Editing a nanobody against a DUF1194 domain-containing protein

A loop tryptophan, flanked by a proline and a phenylalanine, is the most distinctive residue of this site, which also takes in a helix and the loop after it. The target is a DUF1194 domain-containing protein from Alphaproteobacteria, possibly one domain of it.

Target sequence: MRTKGIGVWVAALAIGALPAGAETRVDLELVLAIDASASVDPNEFALQVGGIASAVRDPEVQSAIAAGPVGRIAVAAIVWADATLRKQPGPWFVVDDAASAEAFAVHIESFYRRISGGTGLGSGIAEAIRLMERNGIDGIRRVVDVSGDGIETPPRENVLTLPDARGMAIGRGITVNGLAILNDVPDLDDYYRREVLVGQGAFVMAASDYDDFADAFRRKLLREIEDRPPVSRRPGAGRVDTALADPPCGSC

Starting nanobody: QVQLQESGGGLVQAGGSLRLSCAGSGRTSSIILVAWFRQAPGKEREFVSSIDFIDGITVYRDSVKGRFTIARDNAANAVYLQMNSLKPEDTAVYYCAAVTQDPPKSYWGQGTQVTVSS

A model of the two together, with the target as the first chain:
Amino acid sequence: MRTKGIGVWVAALAIGALPAGAETRVDLELVLAIDASASVDPNEFALQVGGIASAVRDPEVQSAIAAGPVGRIAVAAIVWADATLRKQPGPWFVVDDAASAEAFAVHIESFYRRISGGTGLGSGIAEAIRLMERNGIDGIRRVVDVSGDGIETPPRENVLTLPDARGMAIGRGITVNGLAILNDVPDLDDYYRREVLVGQGAFVMAASDYDDFADAFRRKLLREIEDRPPVSRRPGAGRVDTALADPPCGSC
Amino acid sequence: QVQLQESGGGLVQAGGSLRLSCAGSGRTSSIILVAWFRQAPGKEREFVSSIDFIDGITVYRDSVKGRFTIARDNAANAVYLQMNSLKPEDTAVYYCAAVTQDPPKSYWGQGTQVTVSS
């Protein structure tokens, strides 16, 4: 990917304005990609947003964040749906205590959906990756956490697909984890393992339905924060050859 | 740091109106969102409405949509919640919260009581 095509001209002017200590160091940069496709009704969208807010307010989650080597994470959310529609990104939050966790929780509770349509998994993940490219944050691990209840809608013209998004993640050493909500597609977690997951130690967590979302998301978030490989579990079939892209211990 | 002061609460008949104010002081230029929450006795705090300071988008809890209006007054450094057609179930302590991104903090007012009599 050539993200800095004419970077010499732009970099020369920008470098003079950016001090070396401008970036915020964190244990984890995490983008939460929230499904708003047509299969997700208004109550189900509210359960996703509410479950995320509840998880970051949870004392166990906050303790896990504080226990990291740096002791903070950076989190942003993005709403996605049809591959042809503009995604709805939110701002980045650096979370290191109850007050900053509450700031993110208050913000996520105000999320709304303006988009619907097909299940544009690839385009949603691609936009989540782009959020990490412009955020002023230096995270040792970078993770996209995608939640959804459907398989990718067959792409039409000029949209980023799941293979495109996976290629972007691989090339940048970004991990993609999934939360598969099984209410409409019973084997969606198998699909996520094959088609969605990226990175060494990537995993999918299943929620039986949207009523199970909050608990599944909390457990998923704890695992992502604690940076534990799933060595006591069989890794998903979606393992890719990205194990050497990023060293697992950047905070050492 | 940001300080928030709520005002405008009180006792009102059902069907009446109140306007709550959330006045900010301190480093308010860093605020990206202001939200109103409410908490009735014995109940969990719940979201009521918000206004995003970056794009101006307003959000409302379904039960207040069409009755409540949130608005920002940049010159007064305040956010207002106009509450019309009040119902007894709107009785609660109302809190405003401001969210900053850099640093990421939430700031809360002390709350203002709204009581709607039958």
């Amino acid at each position: 990917m050539r993200t800095k095509g004419i970077g010499v001209w732009v970099a020369a002017l920008a470098i003079g304005a950016l001090p070396a200590g401008a970036e915020t160091r964190v244990d984890l940069e995490l983008v939460l990609a929230i499904d708003a496709s047509a299969s997700v009704d208004p109550n189900e969208f509210a359960l996703q947003v509410g479950g995320i807010a509840s998880a970051v307010r949870d004392p166990e989650v906050q303790s896990a964040i504080a226990a990291g080597p740096v002791g903070r994470i950076a989190v942003a959310a993005i709403v996605w749906a049809d591959a042809t529609l503009r995604k709805q990104p939110g701002p980045w939050f650096v979370v290191d205590d109850a007050a900053s966790a509450e700031a993110f929780a208050v913000h996520i509770e105000s999320f709304y959906r303006r988009i619907s349509g097909g299940t544009g998994l690839g385009s949603g993940i691609a936009e989540a990756i782009r959020l990490m490219e412009r955020n002023g944050i230096d995270g040792i691990r970078r993770v996209v956490d995608v939640s959804g209840d459907g398989i990718e809608t067959p792409p039409r013209e000029n949209v980023l697909t799941l293979p495109d998004a996976r290629g972007m993640a691989i090339g940048r050493g970004i991990t993609v984890n999934g939360l598969a909500i099984l209410n409409d597609v019973p084997d969606l977690d198998d699909y996520y393992r094959r088609e969605v997951l990226v990175g060494q130690g990537a995993f999918v967590m299943a929620a039986s339905d949207y009523d199970d979302f909050a608990d599944a998301f909390r457990r998923k978030l704890l695992r992502e924060i604690e940076d534990r490989p799933p060595v006591s579990r069989r890794p998903g079939a979606g393992r890719v050859d990205t194990a050497l892209a990023d060293p697992p211990c950047g905070s050492c | 740091q940001v300080q928030l002061q709520e005002s405008g609460g009180g006792l009102v008949q059902a069907g009446g109106s109140l306007r709550l104010s959330c006045a900010g002081s301190g480093r308010t230029s860093s605020i990206i969102l202001v939200a109103w929450f409410r908490q009735a006795p014995g109940k969990e705090r719940e979201f009521v409405s918000s206004i995003d300071f970056i794009d101006g988008i307003t959000v409302y809890r379904d039960s207040v949509k069409g009755r409540f209006t949130i608005a920002r007054d940049n010159a007064a450094n305040a956010v207002y919640l106009q509450m019309n057609s009040l119902k007894p179930e709107d009785t609660a302590v109302y809190y405003c919260a401001a969210v900053t991104q850099d640093p990421p903090k939430s700031y809360w007012g002390q709350g203002t009581q709204v009581t709607v009599s039958s």

Every structure here is modeled and every verdict on binding is predicted from those models, not measured. Each step makes replacements in the template, meaning the best design so far.

Step 1. When Q101F is modeled, the complex is strongly destabilized. Gln101 in the binder's CDR3 hydrogen bonds to the backbone of target Trp92. A phenylalanine side chain cannot make that bond, which may be why the variant has no reliable placement. Gln101 stays.

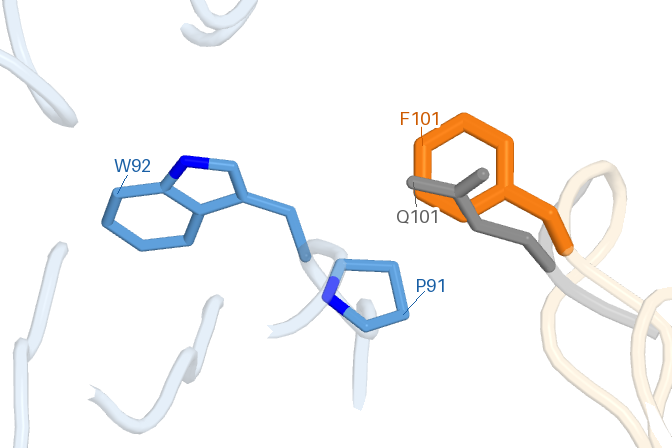
Q101F overlaid on the earlier pose, with the old side chain gray, the new one orange, and target Pro91 and Trp92 blue. These views use one predicted model apiece and draw its polar contacts as dashes; the text counts only contacts that most of the models share.

Step 2. V59E raises predicted affinity by a large margin. Val59 in CDR2 rests against target Tyr112, whereas glutamate only brushes target Ser110, Tyr112 and Arg113. Packing doesn't explain the gain, but a negative charge plausibly suits a target loop carrying Arg113 and Arg114. This becomes the template.

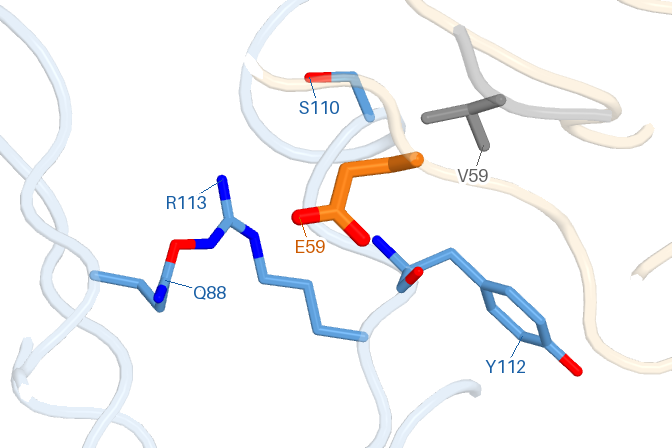
V59E beside target Gln88, Ser110, Tyr112 and Arg113.

Step 3. The Q101W/S106M variant is expected to associate far less readily than the template, and its position is uncertain. It gives up the glutamine that bonds to target Trp92 and enlarges a CDR3 serine that grazes target Glu102, Ala103 and Val106. The first change echoes step 1, though either could be responsible.

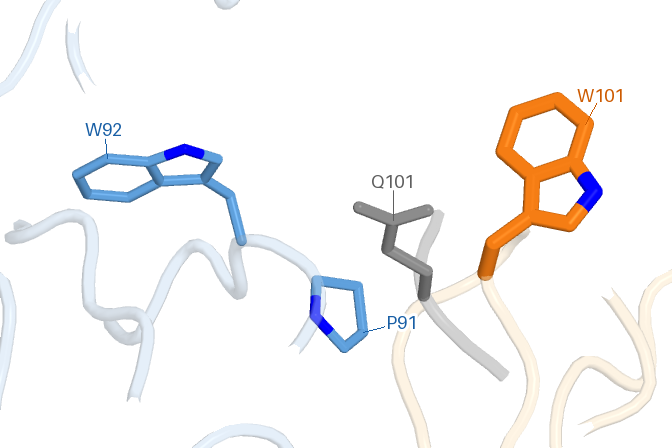
Q101W overlaid on the earlier pose, near target Pro91 and Trp92.

Step 4. With V99I, the modeled complex is destabilized. Val99 in CDR3 nestles against target Phe93, Ala103 and Val106. Isoleucine loses the alanine contact, and binder Leu33 comes away from target His107, suggesting that one extra carbon disturbs a snug fit. Although binder Glu59 gains a salt bridge to target Arg114, Val99 stays.

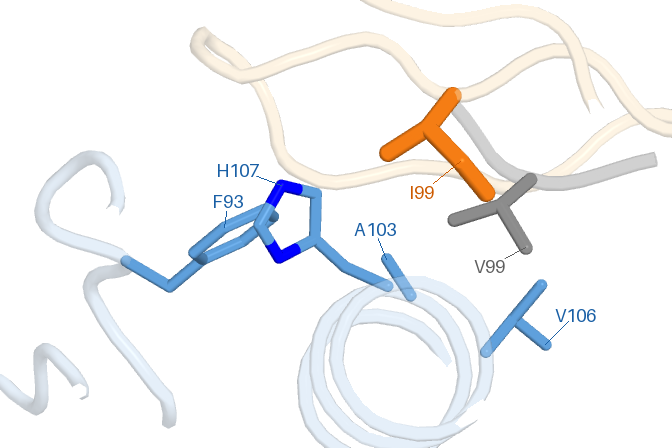
V99I among target Phe93, Ala103, Val106 and His107.

Step 5. K105W sharply lowers predicted affinity. Lys105 in CDR3 only skims target Ala99 and Ala103, yet with tryptophan no convincing binding arrangement emerges. A bulky, rigid ring may be harder to accommodate there than a flexible charged chain. The template is unchanged.

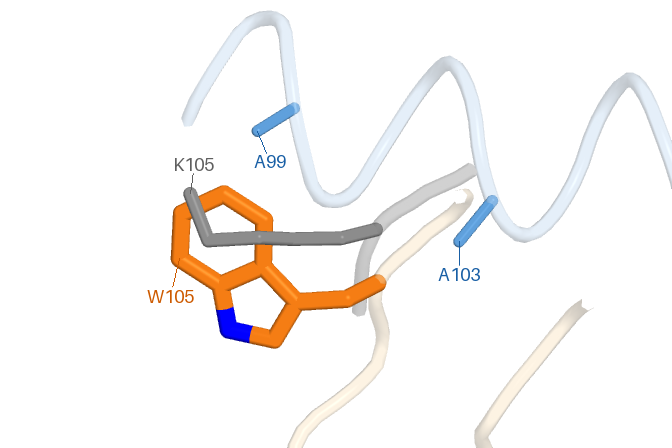
K105W beside target Ala99 and Ala103.

Step 6. The I32L/V99A variant is predicted to bind much less readily than the template. Beforehand, CDR1's Ile32 contacts target Pro91 and Phe93, and binder Val99 spans that phenylalanine and the helix. Alanine might leave a gap, but the variant cannot be placed reliably and the two effects cannot be separated. Neither replacement is kept.

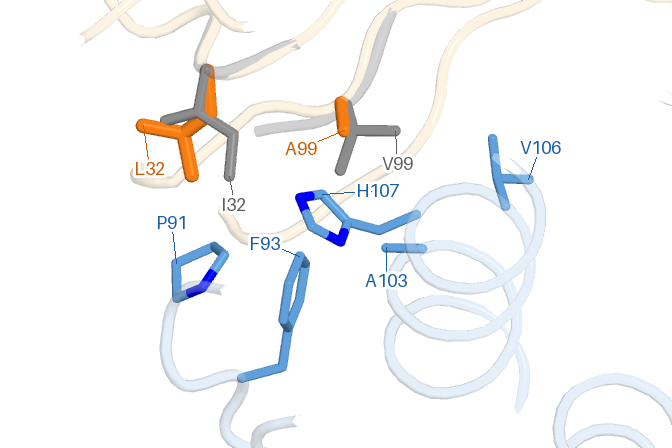
I32L/V99A overlaid on the earlier pose, with target Pro91, Phe93, Ala103, Val106 and His107.

Step 7. Modeling E59V/P104V greatly destabilizes the complex, leaving its geometry unresolved. The pair undoes step 2 and removes a CDR3 proline that lies against target Phe93, Val94 and Ser100. Proline may help hold the loop's shape, but losing the glutamate could account for much of the drop. Both are discarded.

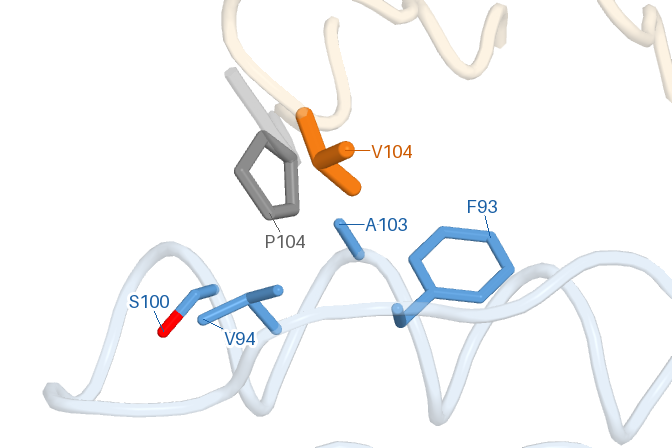
P104V overlaid on the earlier pose, with target Phe93, Val94, Ser100 and Ala103.

Step 8. L33S lowers computed affinity. Leu33 in CDR1 leans on target His107 and Ser110, while serine scarcely reaches the histidine and is probably too small. Binder Arg45 also loses its salt bridge to target Glu102, and binder Pro104 leaves target Phe93. Binder Glu59 pairs with target Arg114, but that does not compensate.

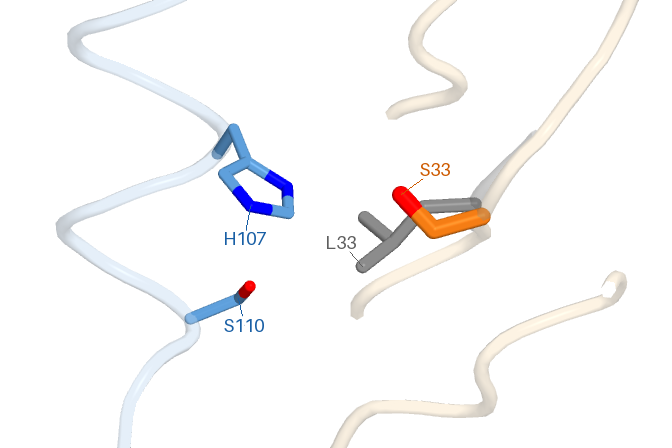
L33S beside target His107 and Ser110.

Step 9. The L33F variant is expected to associate less readily than the template. Phenylalanine keeps leucine's contacts and adds target Val106. Again binder Glu59 gains its salt bridge to target Arg114, and binder Arg45 loses its own to target Glu102, while also escaping the like charge of target Arg57. The ring may shift how the nanobody sits. Leu33 stays.

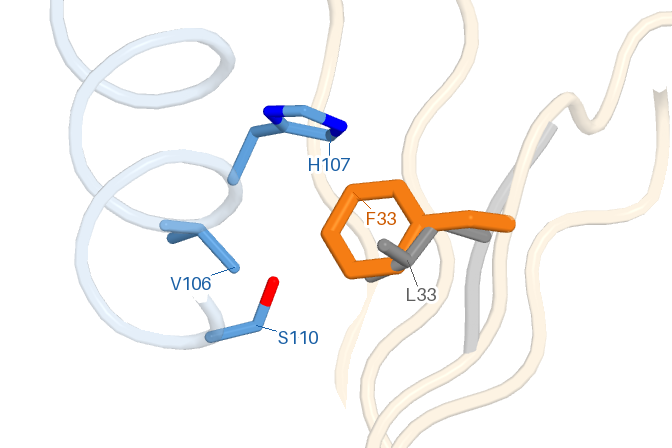
L33F beside target Val106, His107 and Ser110.

Step 10. When L33Y/S106W is modeled, the complex is severely destabilized, with no dependable pose. Both replacements put large rings where smaller residues face the target helix, the first at its His107 and Ser110, the second at its Glu102, Ala103 and Val106. Crowding is a reasonable guess, and the pair is dropped.

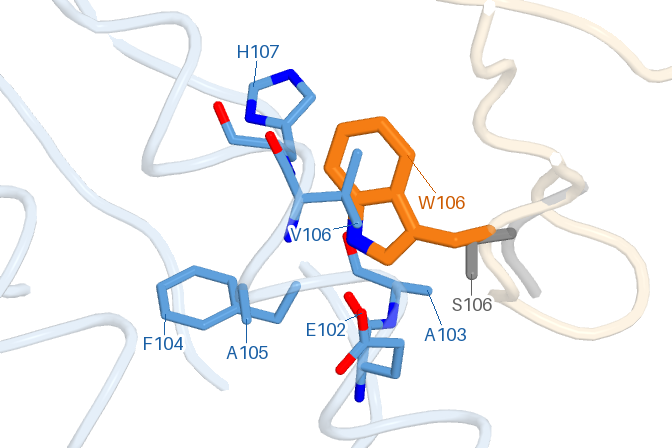
S106W overlaid on the earlier pose, along target residues Glu102 through His107.

Step 11. S50D cuts predicted affinity steeply. Ser50 in CDR2 makes only glancing contact with target Ser110, and the aspartate variant finds no clear position. So light a contact explains little, though partly burying a charge without a partner could be costly. Binder Ser50 stays.

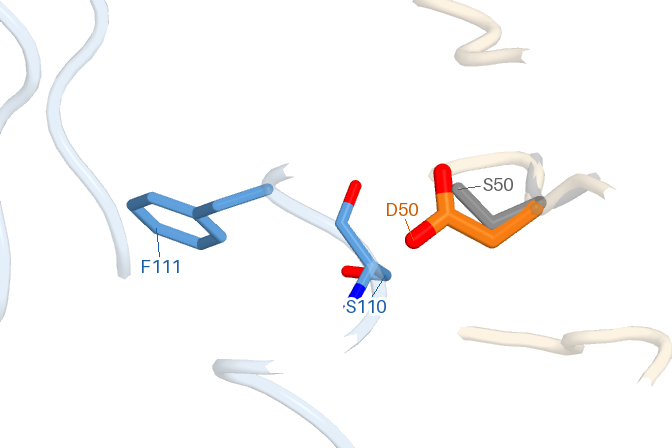
S50D overlaid on the earlier pose, near target Ser110 and Phe111.

Step 12. The S106A variant is predicted to associate more readily than the template. Where serine merely grazes the helix, alanine settles against target Glu102 and Val106. Removing the hydroxyl probably lets this small residue meet nonpolar surface without the cost of stripping water from a polar group. S106A joins V59E in the template.

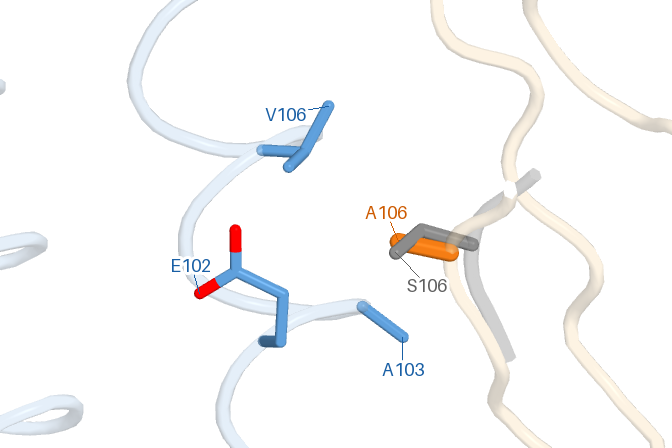
S106A beside target Glu102, Ala103 and Val106.

Step 13. With I57W/V99I, the modeled complex is strongly destabilized. In CDR2, tryptophan lies against target Arg114, as Ile57 does in the template. Binder Ile99 again misses target Ala103, and binder Ala106 loses target Glu102. The drop exceeds that of V99I alone, hinting that tryptophan adds a cost, although the template has changed since step 4. Neither is kept.

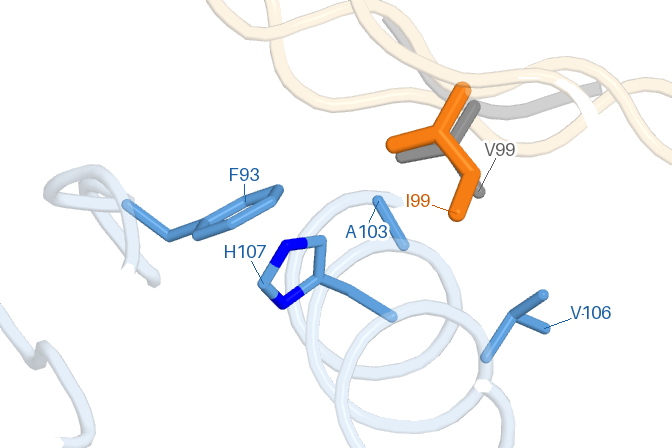
V99I with target Phe93, Ala103, Val106 and His107.

Step 14. D102I/K105R raises predicted affinity. Binder Arg105 rests on target Ala99, which lysine only skims, while binder position 102 has no steady target contact before or after. Arginine supplies the visible difference, but removing the aspartate could affect CDR3's shape or charge, so neither gets sole credit. Both enter the template.

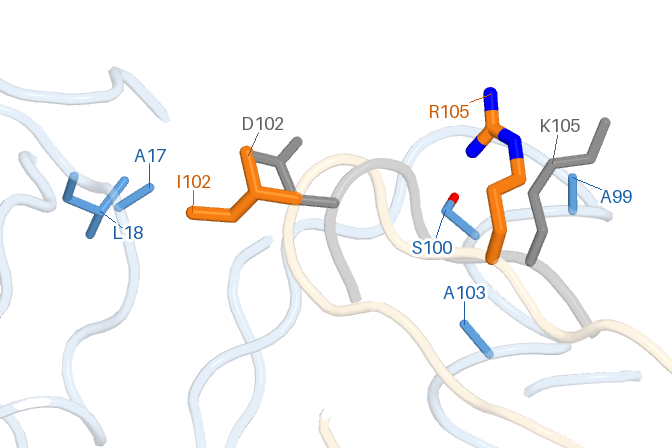
D102I/K105R with target Ala17, Leu18, Ala99, Ser100 and Ala103.

Step 15. The P104L/R105L variant is expected to associate far less readily than the template. Binder Pro104 and Arg105 sit against target Ser100 and Ala99 respectively, and with two leucines the model cannot settle on a placement. Lost loop rigidity, lost charge or both may be responsible. The pair is discarded.

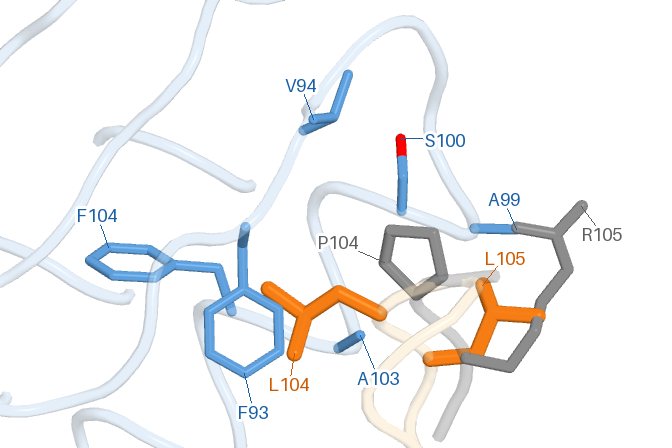
P104L/R105L overlaid on the earlier pose, with target Phe93, Val94, Ala99, Ser100, Ala103 and Phe104.

The best design is V59E/D102I/K105R/S106A, which has a confidently modeled interface and is predicted to bind far better than the start.

Final sequence: QVQLQESGGGLVQAGGSLRLSCAGSGRTSSIILVAWFRQAPGKEREFVSSIDFIDGITEYRDSVKGRFTIARDNAANAVYLQMNSLKPEDTAVYYCAAVTQIPPRAYWGQGTQVTVSS

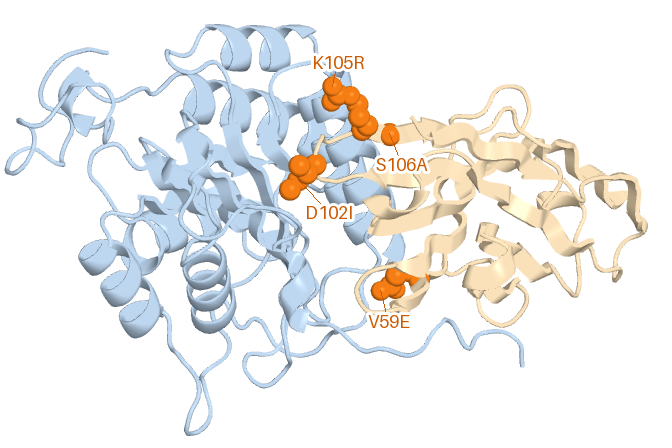
The whole final complex, with the target pale blue, the binder pale orange and the replaced side chains as orange spheres.

For this target, the predictions favor a closely fitted, mostly nonpolar surface along the helix. Binder Leu33, Val99 and Ala106 supply it, together with the framework's Phe37, Phe47 and Trp108, which go untested. On the binder, leucine beats both serine and phenylalanine at 33, valine beats isoleucine at 99, and alanine beats serine at 106.

Around that core, the models prefer binder Gln101 for its hydrogen bond to the backbone of target Trp92, and binder Glu59, which ends up salt-bridged to target Arg114. They also support binder Ile102, Pro104 and Arg105, though only through paired replacements. They argue against aspartate at binder position 50 and against added aromatic bulk at the CDR positions tried, since every variant that gains a ring is predicted to bind more weakly.